The binder, a nanobody, covered a largely helical, acidic surface of ribosome-binding factor A from Actinomycetota. Leucines and a proline offered nonpolar patches among the charges, and a neighbouring strand offered backbone for hydrogen bonding. All structures and binding outcomes here were computed, and none came from an assay.

Target sequence: MLLVNQRRNKPVRRGGPKYARTDRVKELIREIVATEIERMGDERLFSVAITGADVDNELAKAIVYFDVLDEEDLPTAQLALDENRYRFQKAFGEGTRMRRTPRFEFQLDASIGGASRIEKILGDIKASEQESN

Starting binder: QVQLQESGGGLVQAGGSLRLSCAASAAIFGLPGMGWYRQAPGKERAAAAAASKNGKGFAADSVKGRFTISRDNAKNTVYLQMNSLKPEDTAVYYCAAYDLTAGGYPYWGQGTQVTVSS

Modelled complex:
Amino acid sequence: MLLVNQRRNKPVRRGGPKYARTDRVKELIREIVATEIERMGDERLFSVAITGADVDNELAKAIVYFDVLDEEDLPTAQLALDENRYRFQKAFGEGTRMRRTPRFEFQLDASIGGASRIEKILGDIKASEQESN
Amino acid sequence: QVQLQESGGGLVQAGGSLRLSCAASAAIFGLPGMGWYRQAPGKERAAAAAASKNGKGFAADSVKGRFTISRDNAKNTVYLQMNSLKPEDTAVYYCAAYDLTAGGYPYWGQGTQVTVSS
């Protein structure tokens, strides 16, 4: 569903400054990278979800956020994403017709609430305690 | 203080082998995983291999079948075995460690030079 209910002829909404070009670019990055991962069939990326992106106003750099189902896959998922940075950047440039493609950097998504992060940390602590036994 | 220290680089002929070592502090070695990245002259740093702390590891496609990452828990050391080396493998090789709080690889060694002559 596209945006609904922009009141009066100006909404706000859709073409306004608050729907900044970077917000549209963030969504395109997420969609294009996620689609490209599905096309790749790379086993290191099977459990990877692209959860969002941040991009600077100059479109020079974008941080692409991801998560995985199993934390033990993070080092190798990160490697696979980093290895394929050019492929993702190419897919973005071709898919958007933009004159500029940001340099992508991939990072574990830390923008989810602290509760999710705390549960991952507690899981690591429990596993470490069991290994010390 | 250096938390990661690479060694084992050098000059080798094409087709040869090298084994890189990365000694880590106990705190760094206990992180979720470690990896190897490399930077060839005039190029951006690129992924080479990574392993989780439980030993699950992969090499980048460009070196698959030739490079193998392994861990020695007794020595807090990660190795990169590089076989069938080619001149395009010439680069500075960096050891890195993965951290959940940073959400990536925030810890890096100083690098070790590998030069493969034809």

Residues were numbered sequentially along each chain, without an antibody scheme. In the binder's CDR2 loop, Asn54 and Lys56 met target Glu72 and Asp73. In CDR3, Tyr98 and Tyr105 lay against target Pro75 and Gln78, while Gly103 reached the strand at target Leu108. Framework residues covered target Leu79, Asp82 and Glu83. Each mutant was built on and compared with the template, the best design so far.

## Mutant 1: Gly103Lys/Tyr105Glu

After Gly103Lys/Tyr105Glu, the predicted affinity was far lower. Binder Gly103 had shared a backbone hydrogen bond with target Leu108, and binder Tyr105 had rested on target Pro75 and Gln78 while bonding to the proline's backbone. The mutant had no reliable pose. Losing the ring or crowding the strand could each have been responsible.

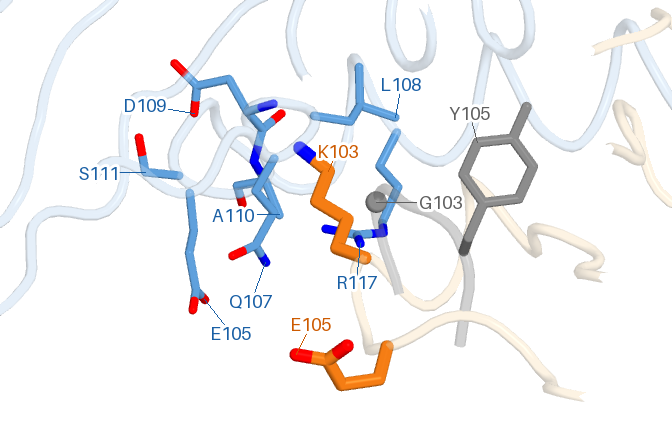
Gly103Lys/Tyr105Glu laid onto the template's pose near target Gln107, Leu108 and Asp109, with old side chains gray, new ones orange and target residues blue. Only one of the repeated predictions is pictured each time, with dashes for its possible hydrogen bonds; the text follows the consensus of the predictions, so the two can differ.

## Mutant 2: Pro32Gly/Gly57Leu

Given Pro32Gly/Gly57Leu, modelled binding dropped sharply. Binder Pro32 in CDR1 and Gly57 in CDR2 had only grazed target Pro75 and Thr76, respectively, and the mutant could not be placed with confidence. Contacts did not explain the loss, though removing a rigid proline and a flexible glycine may have reshaped the loops.

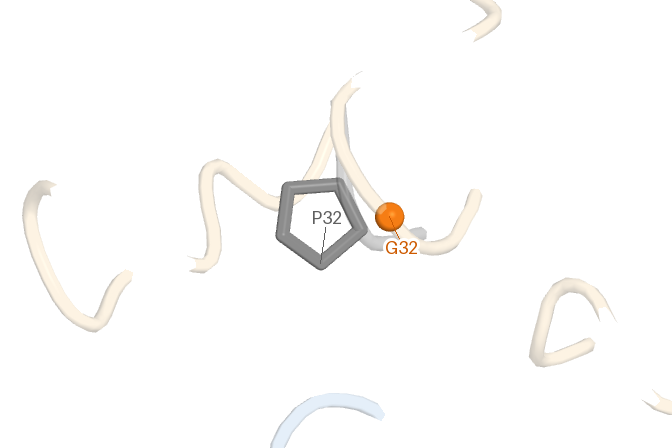
Pro32Gly, with no target residue near enough to be drawn.

## Mutant 3: Asn54Gly/Gly103Ala

Asn54Gly/Gly103Ala left the computed hold on the target much looser. No dependable complex emerged. Glycine lacked the amide with which binder Asn54 could bond to target Glu72, and even a methyl at binder position 103 might have disturbed the backbone pairing with target Leu108.

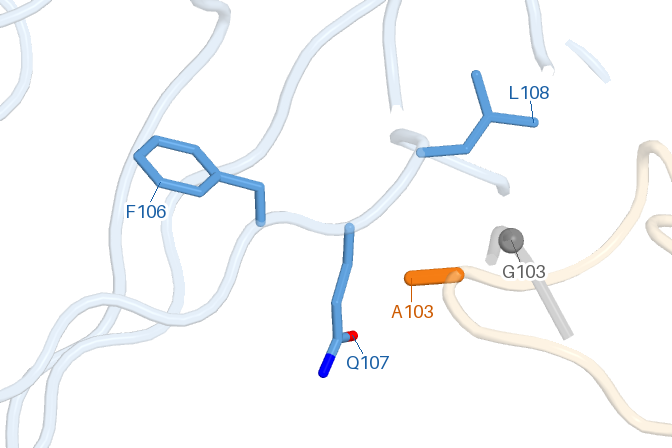
Gly103Ala beside target Phe106, Gln107 and Leu108.

## Mutant 4: Ala59Ser/Tyr105Arg

Swapping in Ala59Ser/Tyr105Arg gave a far weaker predicted binder, with an uncertain pose. Binder Ala59 had scarcely reached target Arg44 and Leu79, so the likelier cause was at binder position 105, where a flexible, charged arginine replaced the flat ring covering target Pro75 and Gln78.

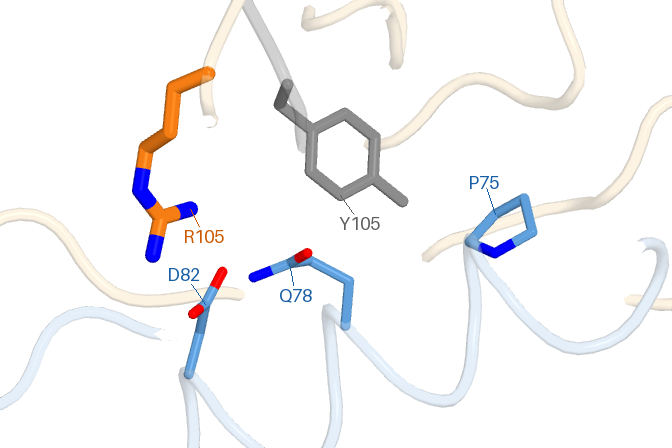
Tyr105Arg laid onto the template's pose beside target Pro75, Gln78 and Asp82.

## Mutant 5: Leu100Trp/Gly104Ser

Leu100Trp/Gly104Ser was flagged for a large predicted affinity loss. Both CDR3 residues had been peripheral, Leu100 brushing target Glu71, Leu74, Leu108 and Arg117, and Gly104 brushing target Gln78. With no trustworthy pose for the mutant, excess bulk or an altered loop shape remained guesses.

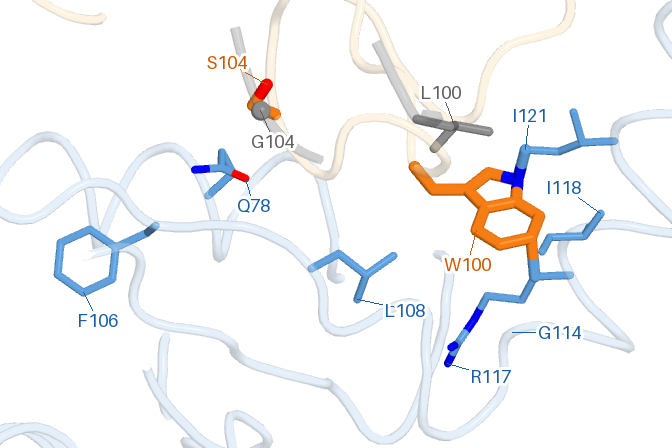
Leu100Trp/Gly104Ser with target residues including Gln78, Phe106, Leu108 and Arg117.

## Mutant 6: Ala59Asn/Gly103Val

After Ala59Asn/Gly103Val, the computed affinity was much lower, and the binding geometry was unresolved. Binder Ala59 had little contact to lose. This third loss involving binder Gly103 suggested that its backbone bond to target Leu108 tolerated side chains poorly, although a second edit was present each time.

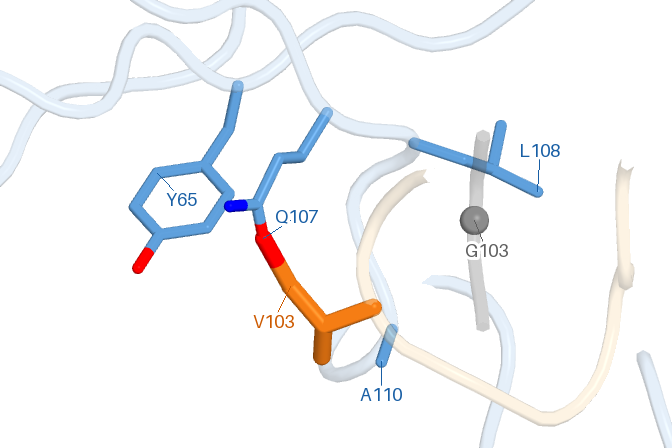
Gly103Val among target Tyr65, Gln107, Leu108 and Ala110.

## Mutant 7: Gly33Tyr/Phe58Glu

Given Gly33Tyr/Phe58Glu, predicted binding fell steeply, leaving no credible pose. Binder Phe58 in CDR2 had leaned on target Glu43, Arg44 and Thr76, so a glutamate there may have been repelled by Glu43. Alternatively, tyrosine may not have fitted where binder Gly33 had skimmed target Pro75.

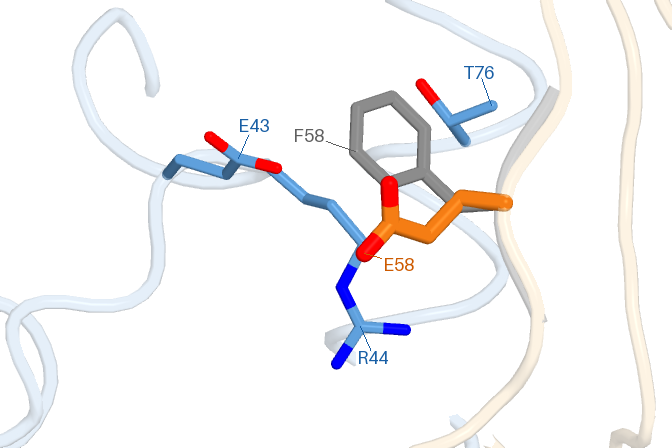
Phe58Glu laid onto the template's pose near target Glu43, Arg44 and Thr76.

## Mutant 8: Phe58Lys/Tyr105Phe

Phe58Lys/Tyr105Phe left the modelled hold about as it was. Binder Lys58 formed a salt bridge with target Glu43 and still lay against target Arg44 and Thr76. Binder Phe105 gave up the hydrogen bond to target Pro75 but kept its ring on Pro75 and Gln78, and binder Tyr98 gained a bond to that glutamine. The changes may have been minor or may have cancelled. The starting design remained the template.

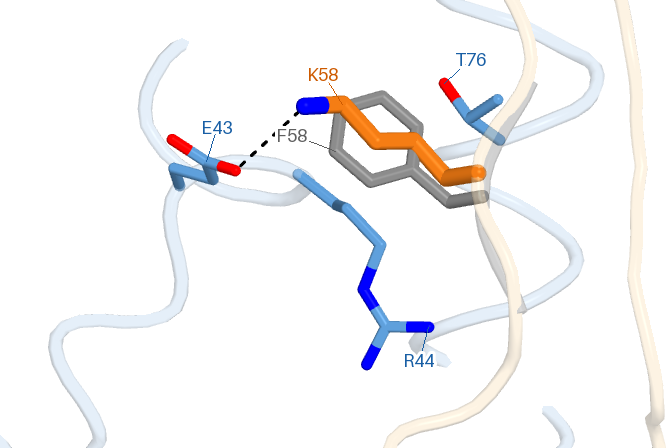
Phe58Lys beside target Glu43, Arg44 and Thr76.

## Mutant 9: Phe58Ala/Gly104Tyr

Swapping in Phe58Ala/Gly104Tyr gave a stronger predicted binder, which became the template. Binder Ala58 retained contact with target Arg44 and Thr76 but let go of Glu43, while binder Tyr104 lightly touched target Gln78, Phe106 and Gln107.

Elsewhere, binder Ala50 and Ser52 settled against target Pro75 and binder Tyr98 bonded to target Gln78, while some other packing was lost. A smaller residue at position 58 may have let CDR2 seat differently, but neither edit was tested alone.

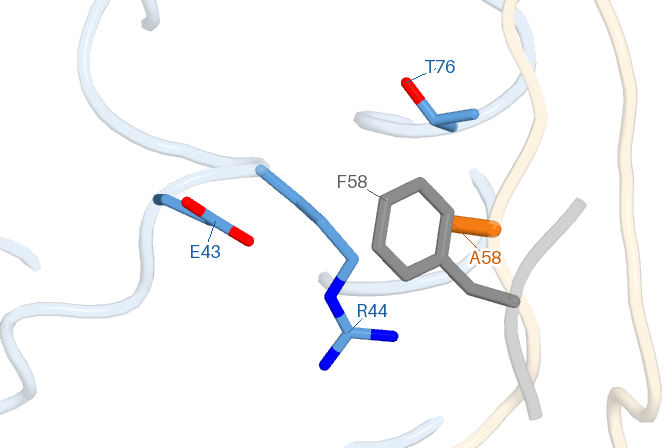
Phe58Ala beside target Glu43, Arg44 and Thr76.

## Mutant 10: Ser52Ile/Leu100Glu

Ser52Ile/Leu100Glu was flagged for a predicted loss of affinity. Binder Ile52 kept the serine's contact with target Pro75 but lost its hydrogen bond to target Glu72, and the salt bridge from binder Lys56 to target Asp73 disappeared. Binder Glu100 gave up the leucine's packing on target Glu71. Removing a donor and adding negative charge both seemed ill suited to this acidic stretch.

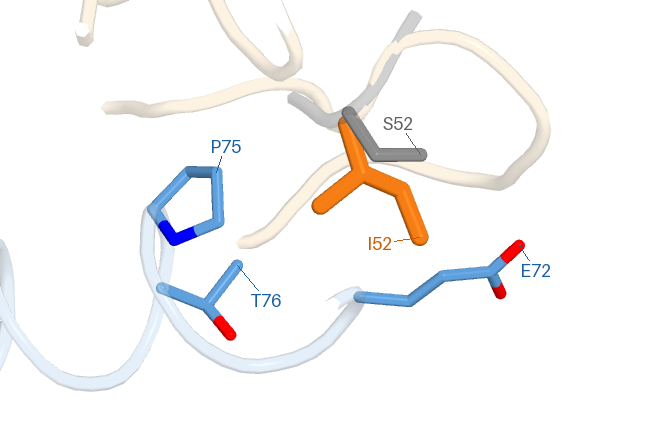
Ser52Ile near target Glu72, Pro75 and Thr76, with the old binder laid onto the new pose.

## Mutant 11: Gly57Arg/Tyr98Phe

After Gly57Arg/Tyr98Phe, the expected affinity was lower. Binder Arg57, like the glycine, hardly reached target Thr76. Binder Phe98 kept target Leu74 and picked up Leu108, but lost both packing and hydrogen bonding with target Gln78. The missing hydroxyl was a plausible cause, though a cost from the arginine could not be excluded.

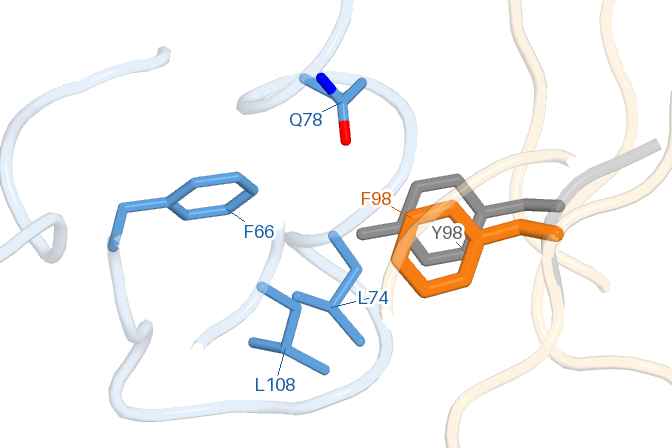
Tyr98Phe among target Phe66, Leu74, Gln78 and Leu108.

## Mutant 12: Ser52Tyr/Ala59Pro

Given Ser52Tyr/Ala59Pro, computed binding stayed roughly level, and the template was kept. Binder Tyr52 bonded to target Glu71 in place of Glu72 and still covered Pro75, while binder Pro59 remained marginal. Binder Lys56 gained a salt bridge to target Glu72, but binder Asn54 and Ala58 lost some packing. The acidic patch seemed to accept a larger donor in an even trade.

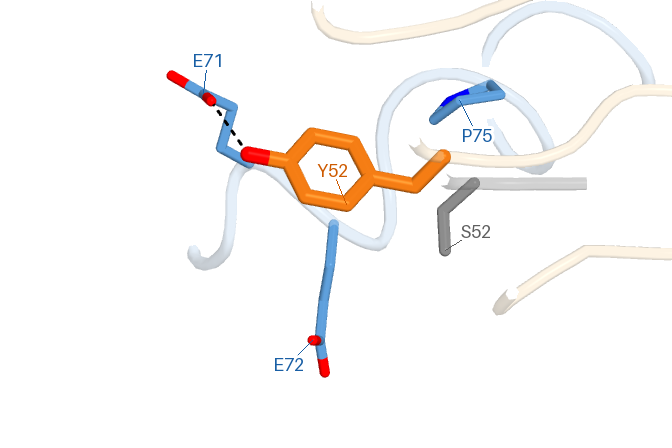
Ser52Tyr beside target Glu71, Glu72 and Pro75.

## Mutant 13: Pro32Lys/Gly103Trp

Pro32Lys/Gly103Trp left the predicted hold far looser, with no convincing complex. Tryptophan may have disrupted the backbone bond from binder Gly103 to target Leu108, as suspected for the smaller replacements. However, both mutants lacking binder Pro32 had now fared badly, so a change in CDR1 shape was also possible.

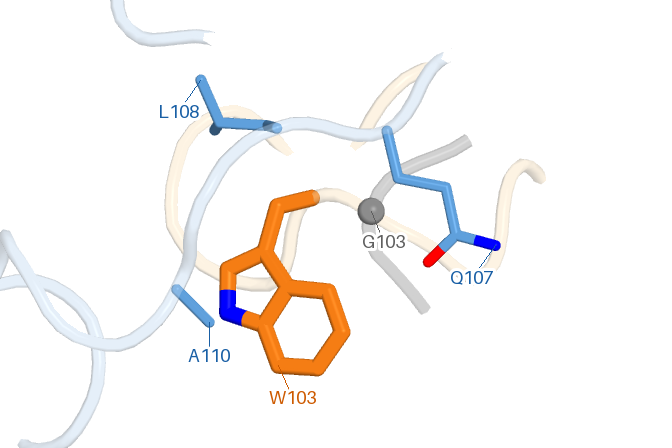
Gly103Trp near target Gln107, Leu108 and Ala110.

## Mutant 14: Asn54Ser/Gly57Ala

Swapping in Asn54Ser/Gly57Ala produced a stronger modelled binder, and both edits were carried forward. Binder Ser54 preserved the hydrogen bond to target Glu72 without the asparagine's packing, and binder Ala57 still only grazed target Thr76. No new contact explained the gain. Alanine may have steadied CDR2, or the shorter donor may have fitted more easily.

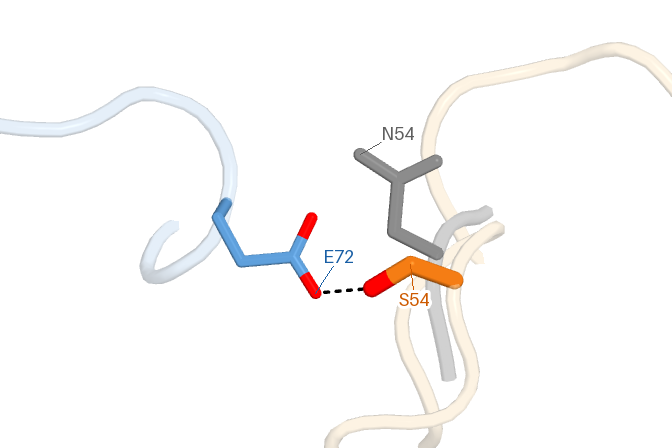
Asn54Ser beside target Glu72.

## Mutant 15: Ala58Tyr/Tyr98Phe

Ala58Tyr/Tyr98Phe was flagged for a large computed affinity loss. Yet binder Tyr58 added hydrogen bonds to target Arg44 and Glu83 and packing on target Leu79 and Ala80. Against that, binder Phe98 again lacked the bond to target Gln78, and binder Ser52 lost its packing on target Pro75. The drop exceeded that of the earlier Tyr98Phe mutant, hinting that tyrosine at position 58 shifted CDR2 unfavorably despite its extra contacts.

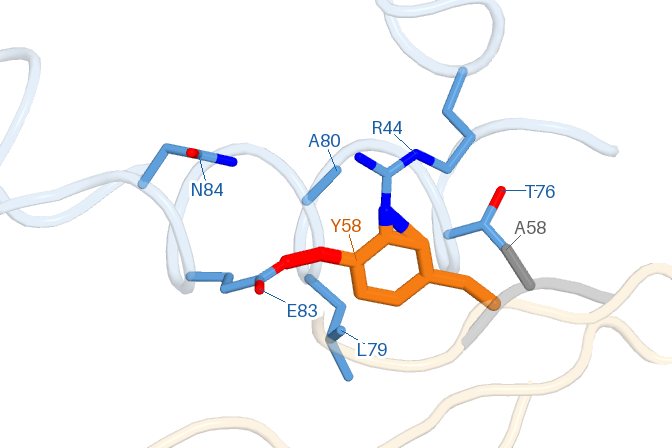
Ala58Tyr with target residues including Arg44, Thr76, Leu79 and Glu83.

## Mutant 16: Leu100Ser/Tyr105Phe

After Leu100Ser/Tyr105Phe, the predicted affinity was about the same, and neither edit was kept. Binder Ser100 lost the leucine's packing on target Glu71. Binder Phe105 stayed on target Pro75 and Gln78 without bonding to the backbone. This second neutral result with phenylalanine suggested that the ring mattered more than the hydroxyl here.

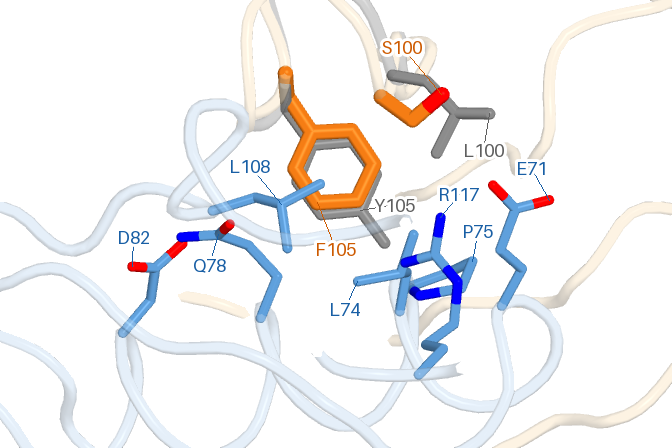
Leu100Ser/Tyr105Phe with target residues including Glu71, Leu74, Pro75 and Gln78.

## Mutant 17: Tyr98Trp/Pro106Ala

Given Tyr98Trp/Pro106Ala, modelled binding rose, and the mutant became the template. Binder Trp98 kept the packing on target Leu74 and Gln78 and the hydrogen bond to Gln78, while extending to target Leu108. Its indole, a broad ring system with an NH donor, apparently combined what tyrosine and phenylalanine had each offered. Binder position 106 made no lasting contact before or after, but an effect on loop shape remained possible.

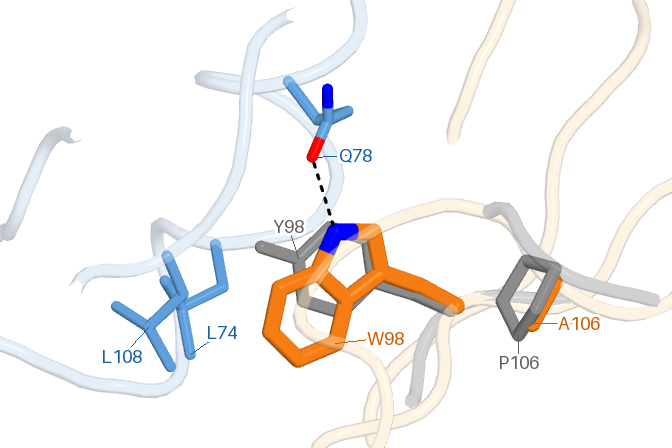
Tyr98Trp/Pro106Ala with target Leu74, Gln78 and Leu108, the old binder laid onto the new pose.

## The best design

Mutant 17 was the best overall and was predicted to bind far better than the start, with a confidently modelled interface. It carried Asn54Ser/Gly57Ala/Phe58Ala/Tyr98Trp/Gly104Tyr/Pro106Ala.

Final binder: QVQLQESGGGLVQAGGSLRLSCAASAAIFGLPGMGWYRQAPGKERAAAAAASKSGKAAAADSVKGRFTISRDNAKNTVYLQMNSLKPEDTAVYYCAAWDLTAGYYAYWGQGTQVTVSS

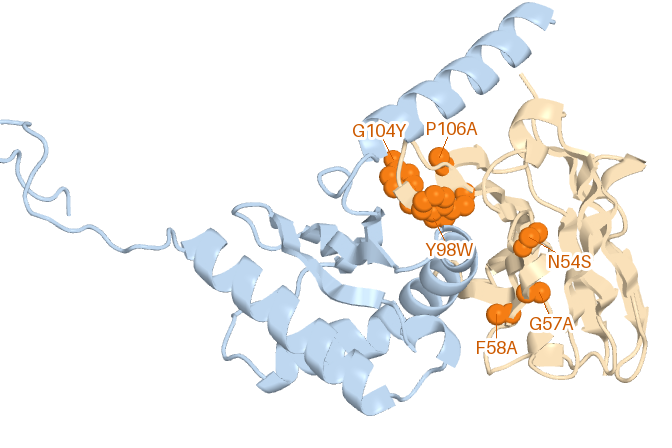
The whole final complex, with the target pale blue, the binder pale orange and side chains that differ from the start as orange spheres.

## What the target wanted

Because edits came in pairs, preferences at single positions were inferred. In the binder's CDR3, the predictions favored an aromatic donor at 98, with tryptophan spanning target Leu74, Gln78 and Leu108. They also favored glycine at 103 against the target strand, and tyrosine or phenylalanine at 105 over target Pro75. Binder Tyr104 was accommodated beside target Gln107.

In CDR2, they favored donors at 52 and 54 facing target Glu72, and alanine at 57 and 58 near target Thr76. Binder Lys56 paired with target Asp73, and binder Tyr37, Ala47 and Ala50 covered target Leu79, though none of these was varied.

The predictions disfavored mutants that replaced binder Gly103 or Pro32, put a charge at 105, removed the donor at 52, 54 or 98, placed a large residue at 57, or brought glutamate toward the target's acidic patches.